# Substitutions in a nanobody directed at yeast YOR238W

The target was YOR238W, an uncharacterized protein from Saccharomyces cerevisiae. The site was largely helical, with aromatic and aliphatic side chains lying among acidic and basic ones.

Target sequence: MDEKVELILVPCHSIWKSSSHPSDNSVNLGQLPEYWHLAPFQYEGNDHLAFIKHGLTAIKLLLQRFDTATVIFSGSQTKKEAGAISEAQSYYFLFEKLIRYVMSNDNIDVPNFDNELRLLLKEVKNLLSSQNVNVDELFYGGSITTEEFSLDSFDNLIYSIYRFEEVNKKFPQKITIIGFAFKMPRFISCHAKAIDYPQSNITYIGIDPKPANYNQTQLSKYYDDLVQMEDKNALSLFSSDWYATKDRLLTKKRSRNPFNRTAPYAQNIFCKENGKRIEGIEDDEEYFETKIKCKMPWSSPRQ

Starting nanobody (VHH) sequence: QLQLVESGGGLVQAGGSLRLSCTASTSDYAMGWFRQGPGKEREFVASISWSGGSTYYADSVKGRFTISRDNAKNTLYLQMNSLKSEDTAVYYCAAGEWYSDLSYDYWGKGTRVTVSS

Folding the sequences together gives this model.
């Protein structure tokens, strides 16, 4: 009997290039930045290594909670140059490849993984071996899946909740989000509140990017800039546009959908009957009070 | 909406120098240069933080290329010295808001650099 109650959510941030191969006969496990479609800001912090840490942490948690959790990688087909592959699907492919690699090799010292990632990979390998895990069951048995229509962090949360219901026939009673530590306030203080998800039932595990070879002064500056830009480019915007239906956030969302995908989640209150998104919510607090508060399947009872 | 316009490409002999420019409609972005050589995938060249305080380079161009920006003019530069035939490519300017939900959504049309032996 499958009593899935926990959503383990991994918001995705790039597309892994599965067809890229090293000239030095090593295997592409996502360890180099050129194996990803990265933005200019994603190189300094070795963001691609953080992506792998997020996914491996999710799989580690799943192995500890196999009977009750579902992992969802969440992210859409956001790059024309990558073709019709979503961020979520590329993560799914990468992590299947990586897990089969560690199960097939005694030496799992992957070149260009940093020390934290090497230790995490070893922990995951030990769990796989000690529990005698069937990798086909892990990946093809419904415990790991994708959400492929999200165009921003608000979508990552709300669409993954509906995807979880689509696959498990009930809404998650508990959510664990695994992402960048500096993004925690937008998920917890903005998105979860905006959809009336109980704060006691949602947890955030944060793993930040890590620049290589920085001294302490350089590291402090990097993380200060990171937090400042998160506030400027995301947190403060979502604070005044809770559902991403207006102005800058809507424009950004539209630009992330070059393949014109429409989410198929029939019960999603934020979509119209024809599958199109709700746009132009002028008063977010009024919308919350009249449409959302105490009215979602996951809402707490009214006091 | 961010607009990116590259300039400064051209034909140059090996060992020579060239300076590329990219004008943006605003300065609040992390910016970088990418290139695509004949028959190759687009590859990263260099990036610079929105403040200009941090730069990062692909190994193939370290020591030869210098990225810089002038935020008063909303302009990104790439100084390319000691050019090699392998540097022949279309060079693209790219920009992304730091840790928005976008990976990078803003690209210029590119400027061609040809290095002759």
């Amino acid at each position: 009997m499958d009593e899935k109650v926990e959503l383990i959510l991994v918001p995705c941030h790039s597309i892994w290039k599965s067809s890229s191969h090293p000239s030095d006969n090593s295997v592409n496990l996502g360890q180099l930045p050129e194996y990803w479609h990265l933005a200019p800001f994603q190189y300094e912090g070795n963001d691609h290594l953080a992506f792998i840490k997020h996914g491996l942490t999710a799989i580690k948690l799943l192995l500890q909670r196999f009977d009750t959790a579902t992992v969802i990688f969440s992210g859409s087909q956001t790059k024309k140059e990558a073709g019709a592959i979503s961020e979520a699907q590329s993560y799914y492919f990468l992590f299947e490849k990586l897990i089969r690699y560690v199960m097939s090799n005694d030496n799992i010292d992957v070149p260009n993984f940093d020390n934290e990632l090497r230790l995490l990979l070893k922990e995951v390998k030990n769990l796989l071996s000690s529990q005698n895990v069937n990798v086909d069951e892990l990946f093809y048995g419904g415990s790991i899946t994708t959400e492929e229509f999200s165009l921003d962090s608000f979508d990552n949360l709300i669409y993954s909740i509906y995807r979880f219901e689509e696959v498990n026939k009930k809404f998650p009673q508990k959510i664990t989000i695994i992402g960048f530590a500096f993004k925690m306030p937008r998920f917890i203080s903005c998105h979860a509140k905006a959809i009336d998800y109980p704060q006691s039932n949602i947890t955030y595990i944060g793993i930040d990017p890590k620049p290589a070879n920085y001294n302490q002064t350089q590291l402090s500056k990097y993380y200060d800039d990171l937090v400042q830009m998160e506030d400027k480019n995301a947190l403060s915007l979502f604070s005044s546009d809770w559902y991403a239906t207006k102005d800058r956030l809507l424009t950004k969302k539209r630009s992330r959908n070059p393949f014109n995908r429409t989410a198929p989640y029939a019960q999603n209150i934020f979509c119209k009957e024809n599958g199109k998104r709700i746009e132009g919510i002028e008063d977010d607090e009024e919308y919350f009070e009249t449409k959302i508060k105490c009215k979602m399947p996951w809402s707490s009872p009214r006091q | 909406q961010l607009q990116l316009v590259e300039s400064g490409g051209g034909l140059v002999q090996a060992g020579g120098s060239l300076r590329l420019s990219c004008t943006a409609s605003t300065s609040d972005y992390a910016m970088g240069w990418f290139r695509q050589g004949p028959g190759k995938e687009r590859e990263f060249v260099a990036s610079i933080s929105w403040s200009g305080g941090s730069t990062y380079y692909a190994d193939s161009v370290k020591g030869r290329f210098t990225i810089s920006r002038d935020n008063a003019k909303n302009t990104l530069y790439l100084q390319m010295n000691s050019l090699k035939s392998e540097d022949t490519a279309v060079y693209y300017c790219a920009a992304g808001e730091w840790y928005s939900d976008l990976s990078y959504d803003y690209w210029g049309k590119g400027t061609r650099v040809t290095v002759s032996s």

All structures and outcomes were computed, and none was confirmed by experiment. Residues were numbered sequentially along each chain, without an antibody numbering scheme.

## 1. T26G and S54Q

Binder Thr26, in CDR1, had no stable target contact, while Ser54, in CDR2, hydrogen-bonded to target Glu44. After T26G and S54Q, predicted affinity was on a par with that of the starting design, which was retained.

Gly26 also made no contact, and Gln54 traded the hydrogen bond for packing against target Tyr214. Gains and losses across the interface may have cancelled.

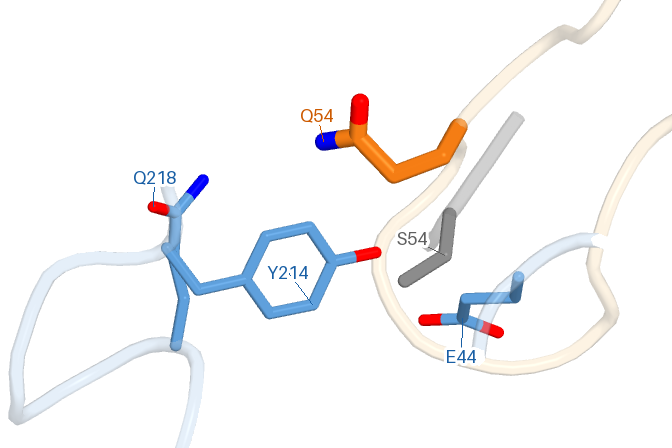
S54Q, with the old side chain in gray, the new one in orange and target Glu44, Tyr214 and Gln218 in blue. In every panel, a dashed line is a polar contact in that particular model; the text follows the consensus of the predictions, so the two can differ.

## 2. T26G and W98Y

T26G was next paired with replacement of Trp98, a CDR3 residue that lay against target Phe41, Tyr222, Asp225, Leu226 and Met229. Given these substitutions, binding was expected to improve, and the variant became the best design so far.

Tyr98 kept Phe41, Met229 and a backbone hydrogen bond to target Asn233, but released the other partners. The smaller ring may have fitted this hydrophobic patch more easily. Because Gly26 made no contact, W98Y was the likelier cause, although it was not tested alone.

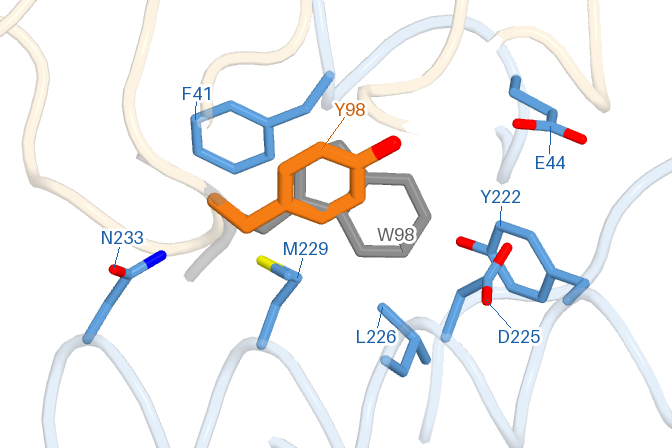
W98Y beside target Phe41, Met229 and Asn233.

## 3. S27F, Y29S and Y98W

Binder Ser27 and Tyr29 had no lasting target contacts, whereas Tyr98 engaged target Phe41, Met229 and Asn233. The predicted change in binding for S27F, Y29S and Y98W was a decrease, and all were discarded.

Trp98 reached target Asp225 and Leu226 again but lacked the bond to Asn233. Neither new CDR1 residue engaged the target, though either could have altered the loop's shape.

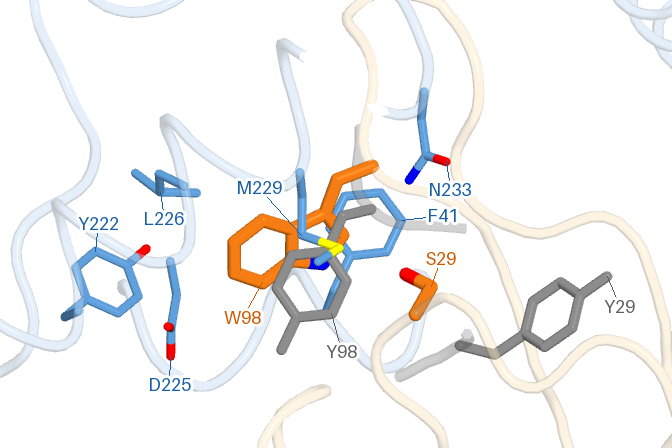
Y98W and Y29S, with target Phe41, Asp225, Leu226, Met229 and Asn233.

## 4. S47Y and G96A

Framework Ser47 rested on target Pro40, and CDR3 Gly96 only grazed target Pro40 and Phe41. After S47Y and G96A, modelled affinity roughly matched that of the best design so far, and neither was kept.

Tyr47 covered target Pro40, Phe41 and Glu44 and hydrogen-bonded to the glutamate, while Ala96 met Phe41. Binder Ser54 lost its own bond to Glu44, so one interaction may simply have replaced another.

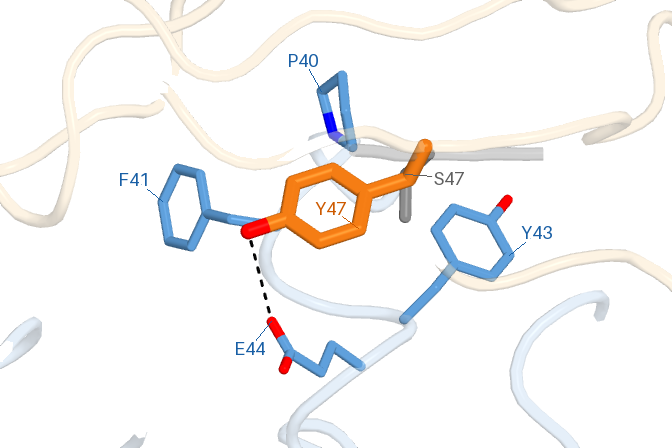
S47Y beside target Pro40, Phe41, Tyr43 and Glu44.

## 5. G96S

Binder Gly96, in marginal contact with target Pro40 and Phe41, was changed alone to serine. Given G96S, the model expected slightly improved binding, and the substitution was carried forward.

Ser96 packed against Phe41, and binder Asp101 gained a salt bridge to target Lys183. A small side chain plausibly filled space beside the ring and restrained the loop, although alanine had shown no net benefit alongside S47Y.

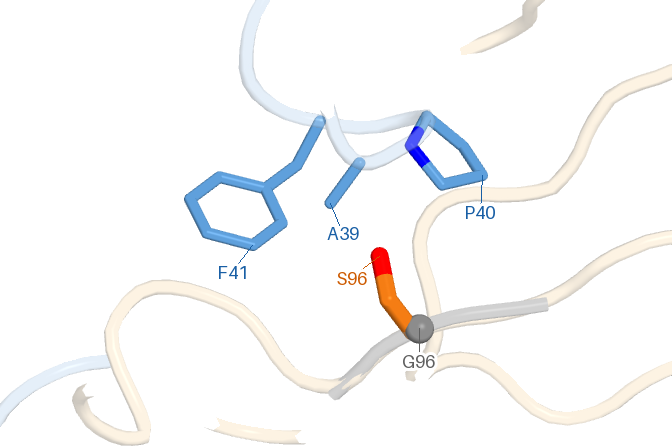
G96S beside target Ala39, Pro40 and Phe41.

## 6. S54T, S96G and Y98W

Binder Ser54 hydrogen-bonded to target Glu44, Ser96 touched target Phe41, and Tyr98 lay against Phe41 and Met229. The computed effect of S54T, S96G and Y98W was a decrease in binding, so none was adopted.

Thr54 contacted target Glu44 and Tyr214 without the hydrogen bond, and Gly96 barely reached Phe41. Trp98 added target Tyr222, which apparently did not compensate.

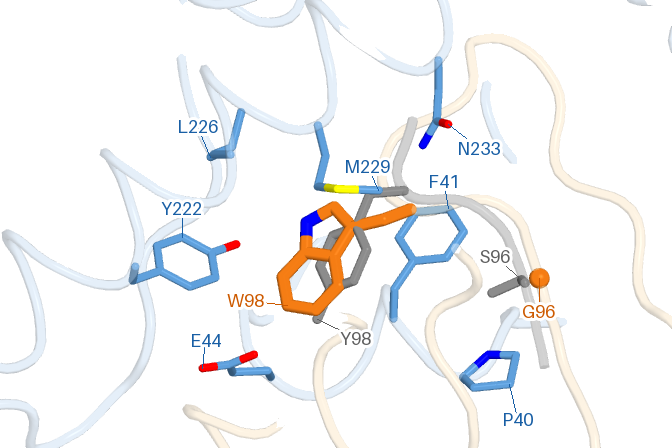
Y98W and S96G, with target Phe41, Tyr222, Met229 and Asn233.

## 7. G26E, S96G and Y98W

Binder Gly26 had no target partner, while Ser96 and Tyr98 shared target Phe41. After G26E, S96G and Y98W, the binder showed a predicted loss of affinity, and the best design so far stood.

Glu26 found no partner, Gly96 loosened the Phe41 contact, and Trp98 lacked the bond to target Asn233. The salt bridge from binder Glu97 to target Arg248 also disappeared. These losses may have outweighed a new bridge between binder Glu41 and target Lys17.

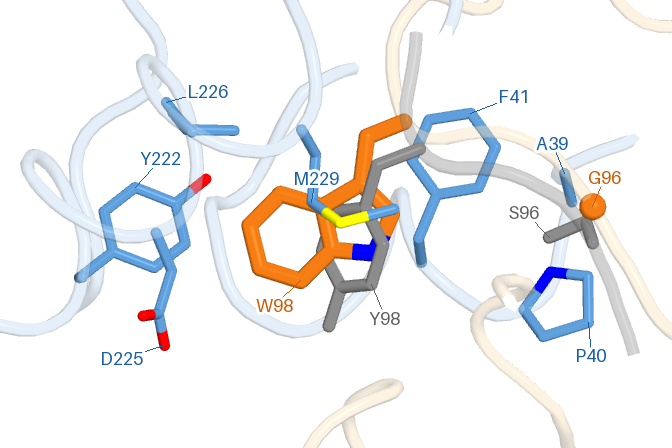
Y98W and S96G, with target Pro40, Phe41, Asp225, Leu226 and Met229.

## 8. S96G, Y98W and S100G

Binder Ser100, which brushed target Asn233, Lys252 and Arg256, was replaced together with Ser96 and Tyr98, both neighbours of target Phe41. Given these substitutions, binding was expected to diminish, and the variant was set aside.

Trp98 preserved the Asn233 bond here, so loss of that bond could not explain every decline with tryptophan. Both glycines made only glancing contact and may have left CDR3 too flexible.

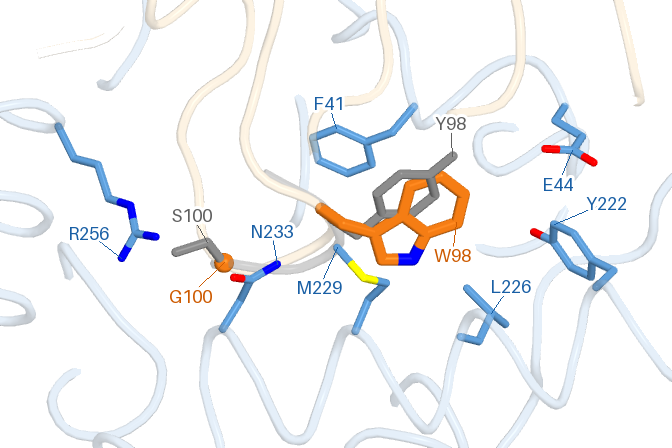
Y98W and S100G, with target Phe41, Met229, Asn233 and Arg256.

## 9. A95R, S96G and Y98W

Binder Ala95, at the base of CDR3, lightly touched target Pro40, while Ser96 and Tyr98 rested on target Phe41. For A95R, S96G and Y98W, the predicted change was weaker binding, and none was retained.

Arg95 formed no stable target contact, leaving its charge without a partner across the interface. Trp98 lacked the bond to target Asn233 and Gly96 scarcely met Phe41, so the arginine's share was unclear.

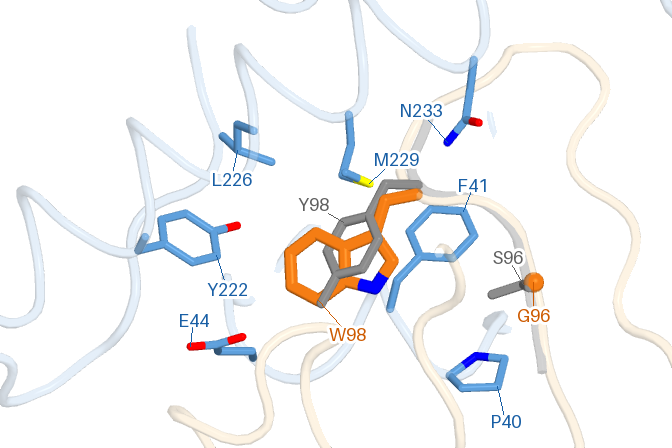
Y98W and S96G, with target Pro40, Phe41, Leu226, Met229 and Asn233.

## 10. S47Y, S96G and Y98W

Binder Ser47 skimmed target Pro40 and Tyr43, next to the Phe41 surface occupied by binder Ser96 and Tyr98. After S47Y, S96G and Y98W, computed affinity fell below that of the best design so far, which was kept.

Tyr47 again hydrogen-bonded to target Glu44, but binder Gly96 and Ala30 were both out of contact with Phe41. Every variant combining S96G with Y98W had now fared worse, which implicated the pair without separating its members.

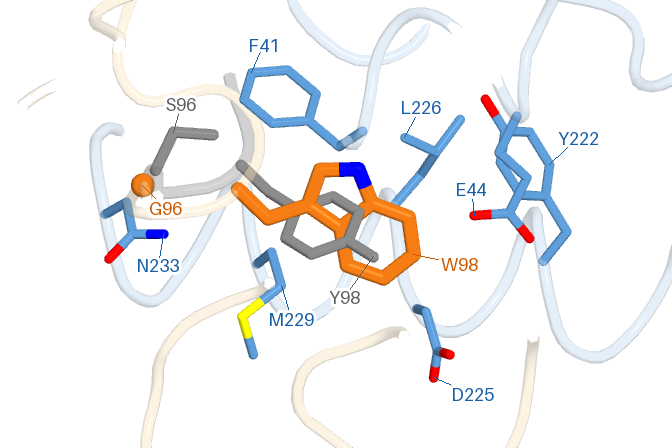
Y98W and S96G, with target Phe41, Tyr222, Asp225 and Met229.

## 11. S47Y and S54R

Binder Ser47 made only faint contact with target Pro40 and Tyr43, and Ser54 hydrogen-bonded to target Glu44. Given S47Y and S54R, the model expected improved binding, and this became the best design so far.

Tyr47 packed against target Pro40, Phe41 and Glu44, hydrogen-bonding to the last. Arg54 lay against target Tyr222 and formed salt bridges with Glu44 and Asp225, its long cationic side chain linking both carboxylates. Since earlier Tyr47 variants had brought no gain, the benefit probably came from arginine or from the combination.

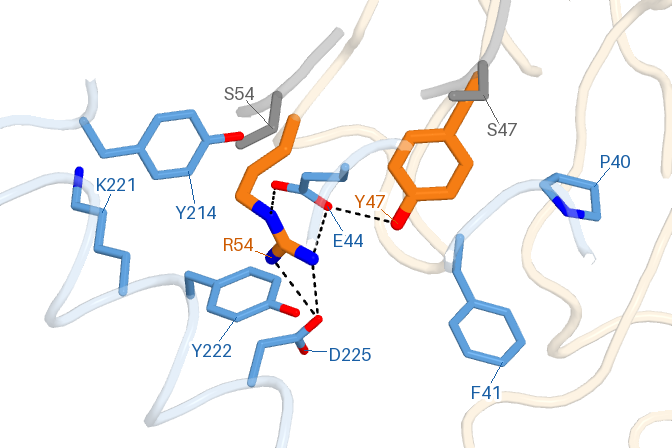
S54R and S47Y, with target Pro40, Phe41, Glu44, Tyr222 and Asp225.

## 12. S103D

Ser103, in CDR3, hydrogen-bonded to target Arg256 and, through its backbone, to target Lys79. The predicted change in binding for S103D was negligible, and serine was retained.

Asp103 touched target Phe41 and made a backbone hydrogen bond to Arg256, while binder Ser96 lost Phe41. The carboxylate formed no salt bridge despite its basic neighbours, which may explain the lack of benefit.

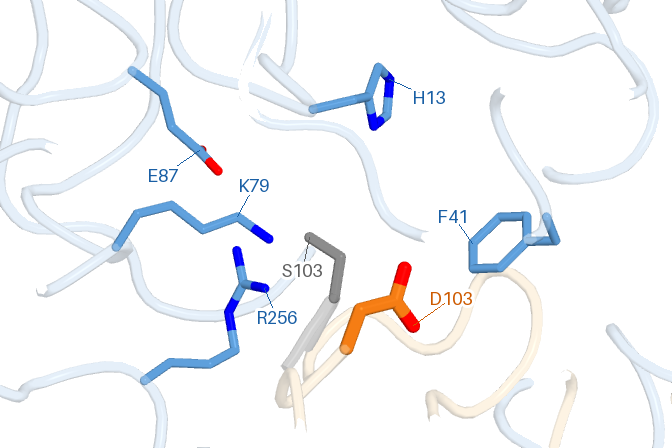
S103D, with target Phe41, Lys79 and Arg256.

## 13. L102T and S103D

Binder Leu102 lay against target Lys252 and Arg256, and Ser103 bonded to target Lys79 and Arg256. After L102T and S103D, predicted affinity stayed about level, and neither was carried forward.

Thr102 hydrogen-bonded to Arg256 and the backbone of target Leu151, and Asp103 to target Gln42. The cost of desolvating polar groups, together with packing lost at binder Arg54 and Ser96, may have offset these bonds.

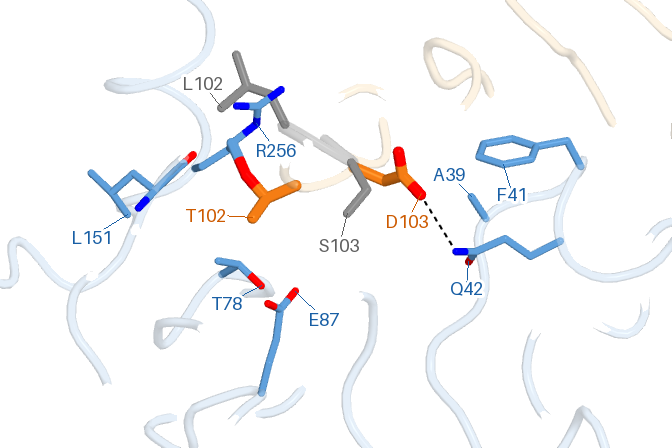
L102T and S103D, with target Phe41, Gln42, Thr78, Leu151 and Arg256.

## 14. Y98P, L102T and S103D

The same pair was combined with proline in place of binder Tyr98, which contacted target Phe41, Met229 and Asn233. Given all three substitutions, binding was expected to be essentially unaltered, and the variant was not adopted.

Pro98 preserved those contacts, suggesting that an aromatic ring was dispensable there. Thr102 again bonded to target Leu151 and Arg256, and Asp103 to target His13 and Gln42. In possible exchange, binder Tyr47 lost its hydrogen bond to target Glu44, and binder Glu97 its bridge to target Arg248.

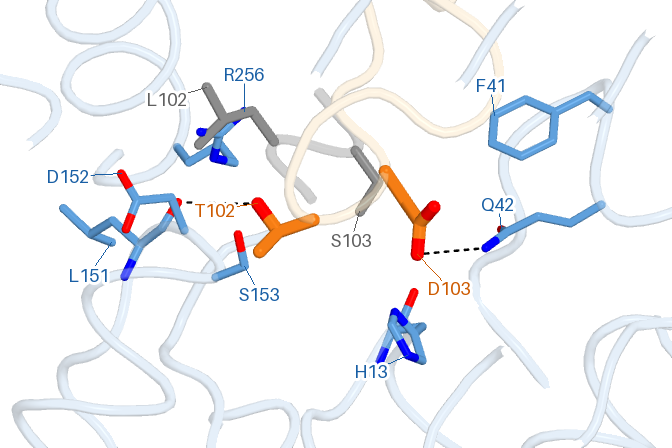
L102T and S103D, with target His13, Gln42, Leu151 and Arg256.

## 15. S100V

Binder Ser100 had only slight contact with target Arg186, Asn233 and Lys252. For S100V, no appreciable change in binding was computed, and serine remained.

The pose shifted, placing Val100 against target Phe41, Asp47, Phe180 and Phe182. Covering this largely aromatic surface probably helped, but the hydrogen bonds from binder Tyr47 to target Glu44 and from binder Tyr98 to target Asn233 were lost.

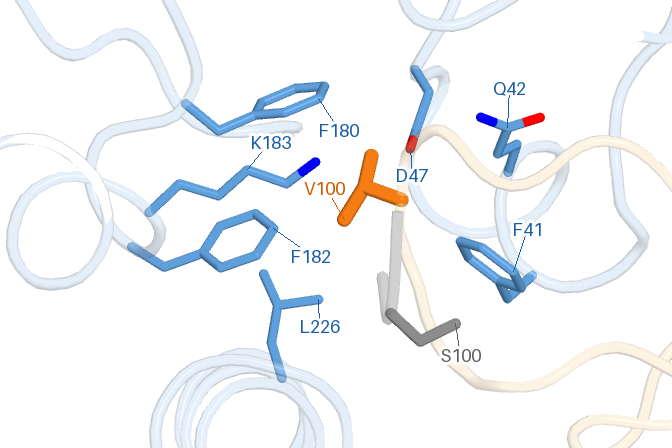
S100V, with the old binder superimposed on the new pose near target Phe41, Asp47, Phe180 and Phe182.

## Final design and preferences of the site

The best design overall was variant 11, carrying T26G, S47Y, S54R, G96S and W98Y. Its predicted binding was far better than that of the starting design, and its interface was modelled with moderate confidence.

Final sequence: QLQLVESGGGLVQAGGSLRLSCTASGSDYAMGWFRQGPGKEREFVAYISWSGGRTYYADSVKGRFTISRDNAKNTLYLQMNSLKSEDTAVYYCAASEYYSDLSYDYWGKGTRVTVSS

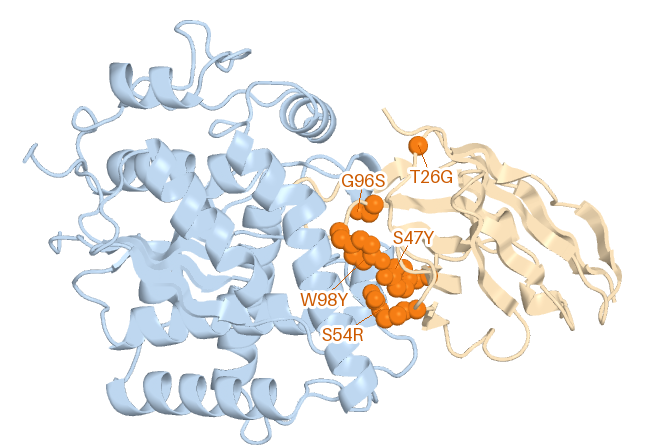
The final complex, with the target in pale blue, the binder in pale orange and side chains that differ from the start as orange spheres.

The predictions favored a binder that surrounded target Pro40, Phe41 and Tyr43. Binder Ala30, Phe34, Phe44 and Tyr56 supplied packing there, joined by a small serine at position 96. At position 98, tyrosine was favored against target Phe41 and Met229, and proline was tolerated in one combination. Binder Tyr47 and Arg54 were favored together, offering a hydrogen-bonding ring to target Glu44 and a long cation to both Glu44 and Asp225.

Several binder residues that were never varied also carried the modelled interface. Tyr99 sat among target Phe41, Phe180, Phe182 and Leu226 and hydrogen-bonded to Asp47 and Tyr222. Acidic binder residues met basic target ones: Asp28 with Lys232, Glu97 with Arg248 and Lys252, and Asp101 with Lys183 and Arg186.

The predictions disfavored variants with bulky tryptophan at binder position 98, most of which also had glycine at 96. They gave no net reward to valine at 100 or to more polar residues at 102 and 103, where new contacts came at the expense of existing ones.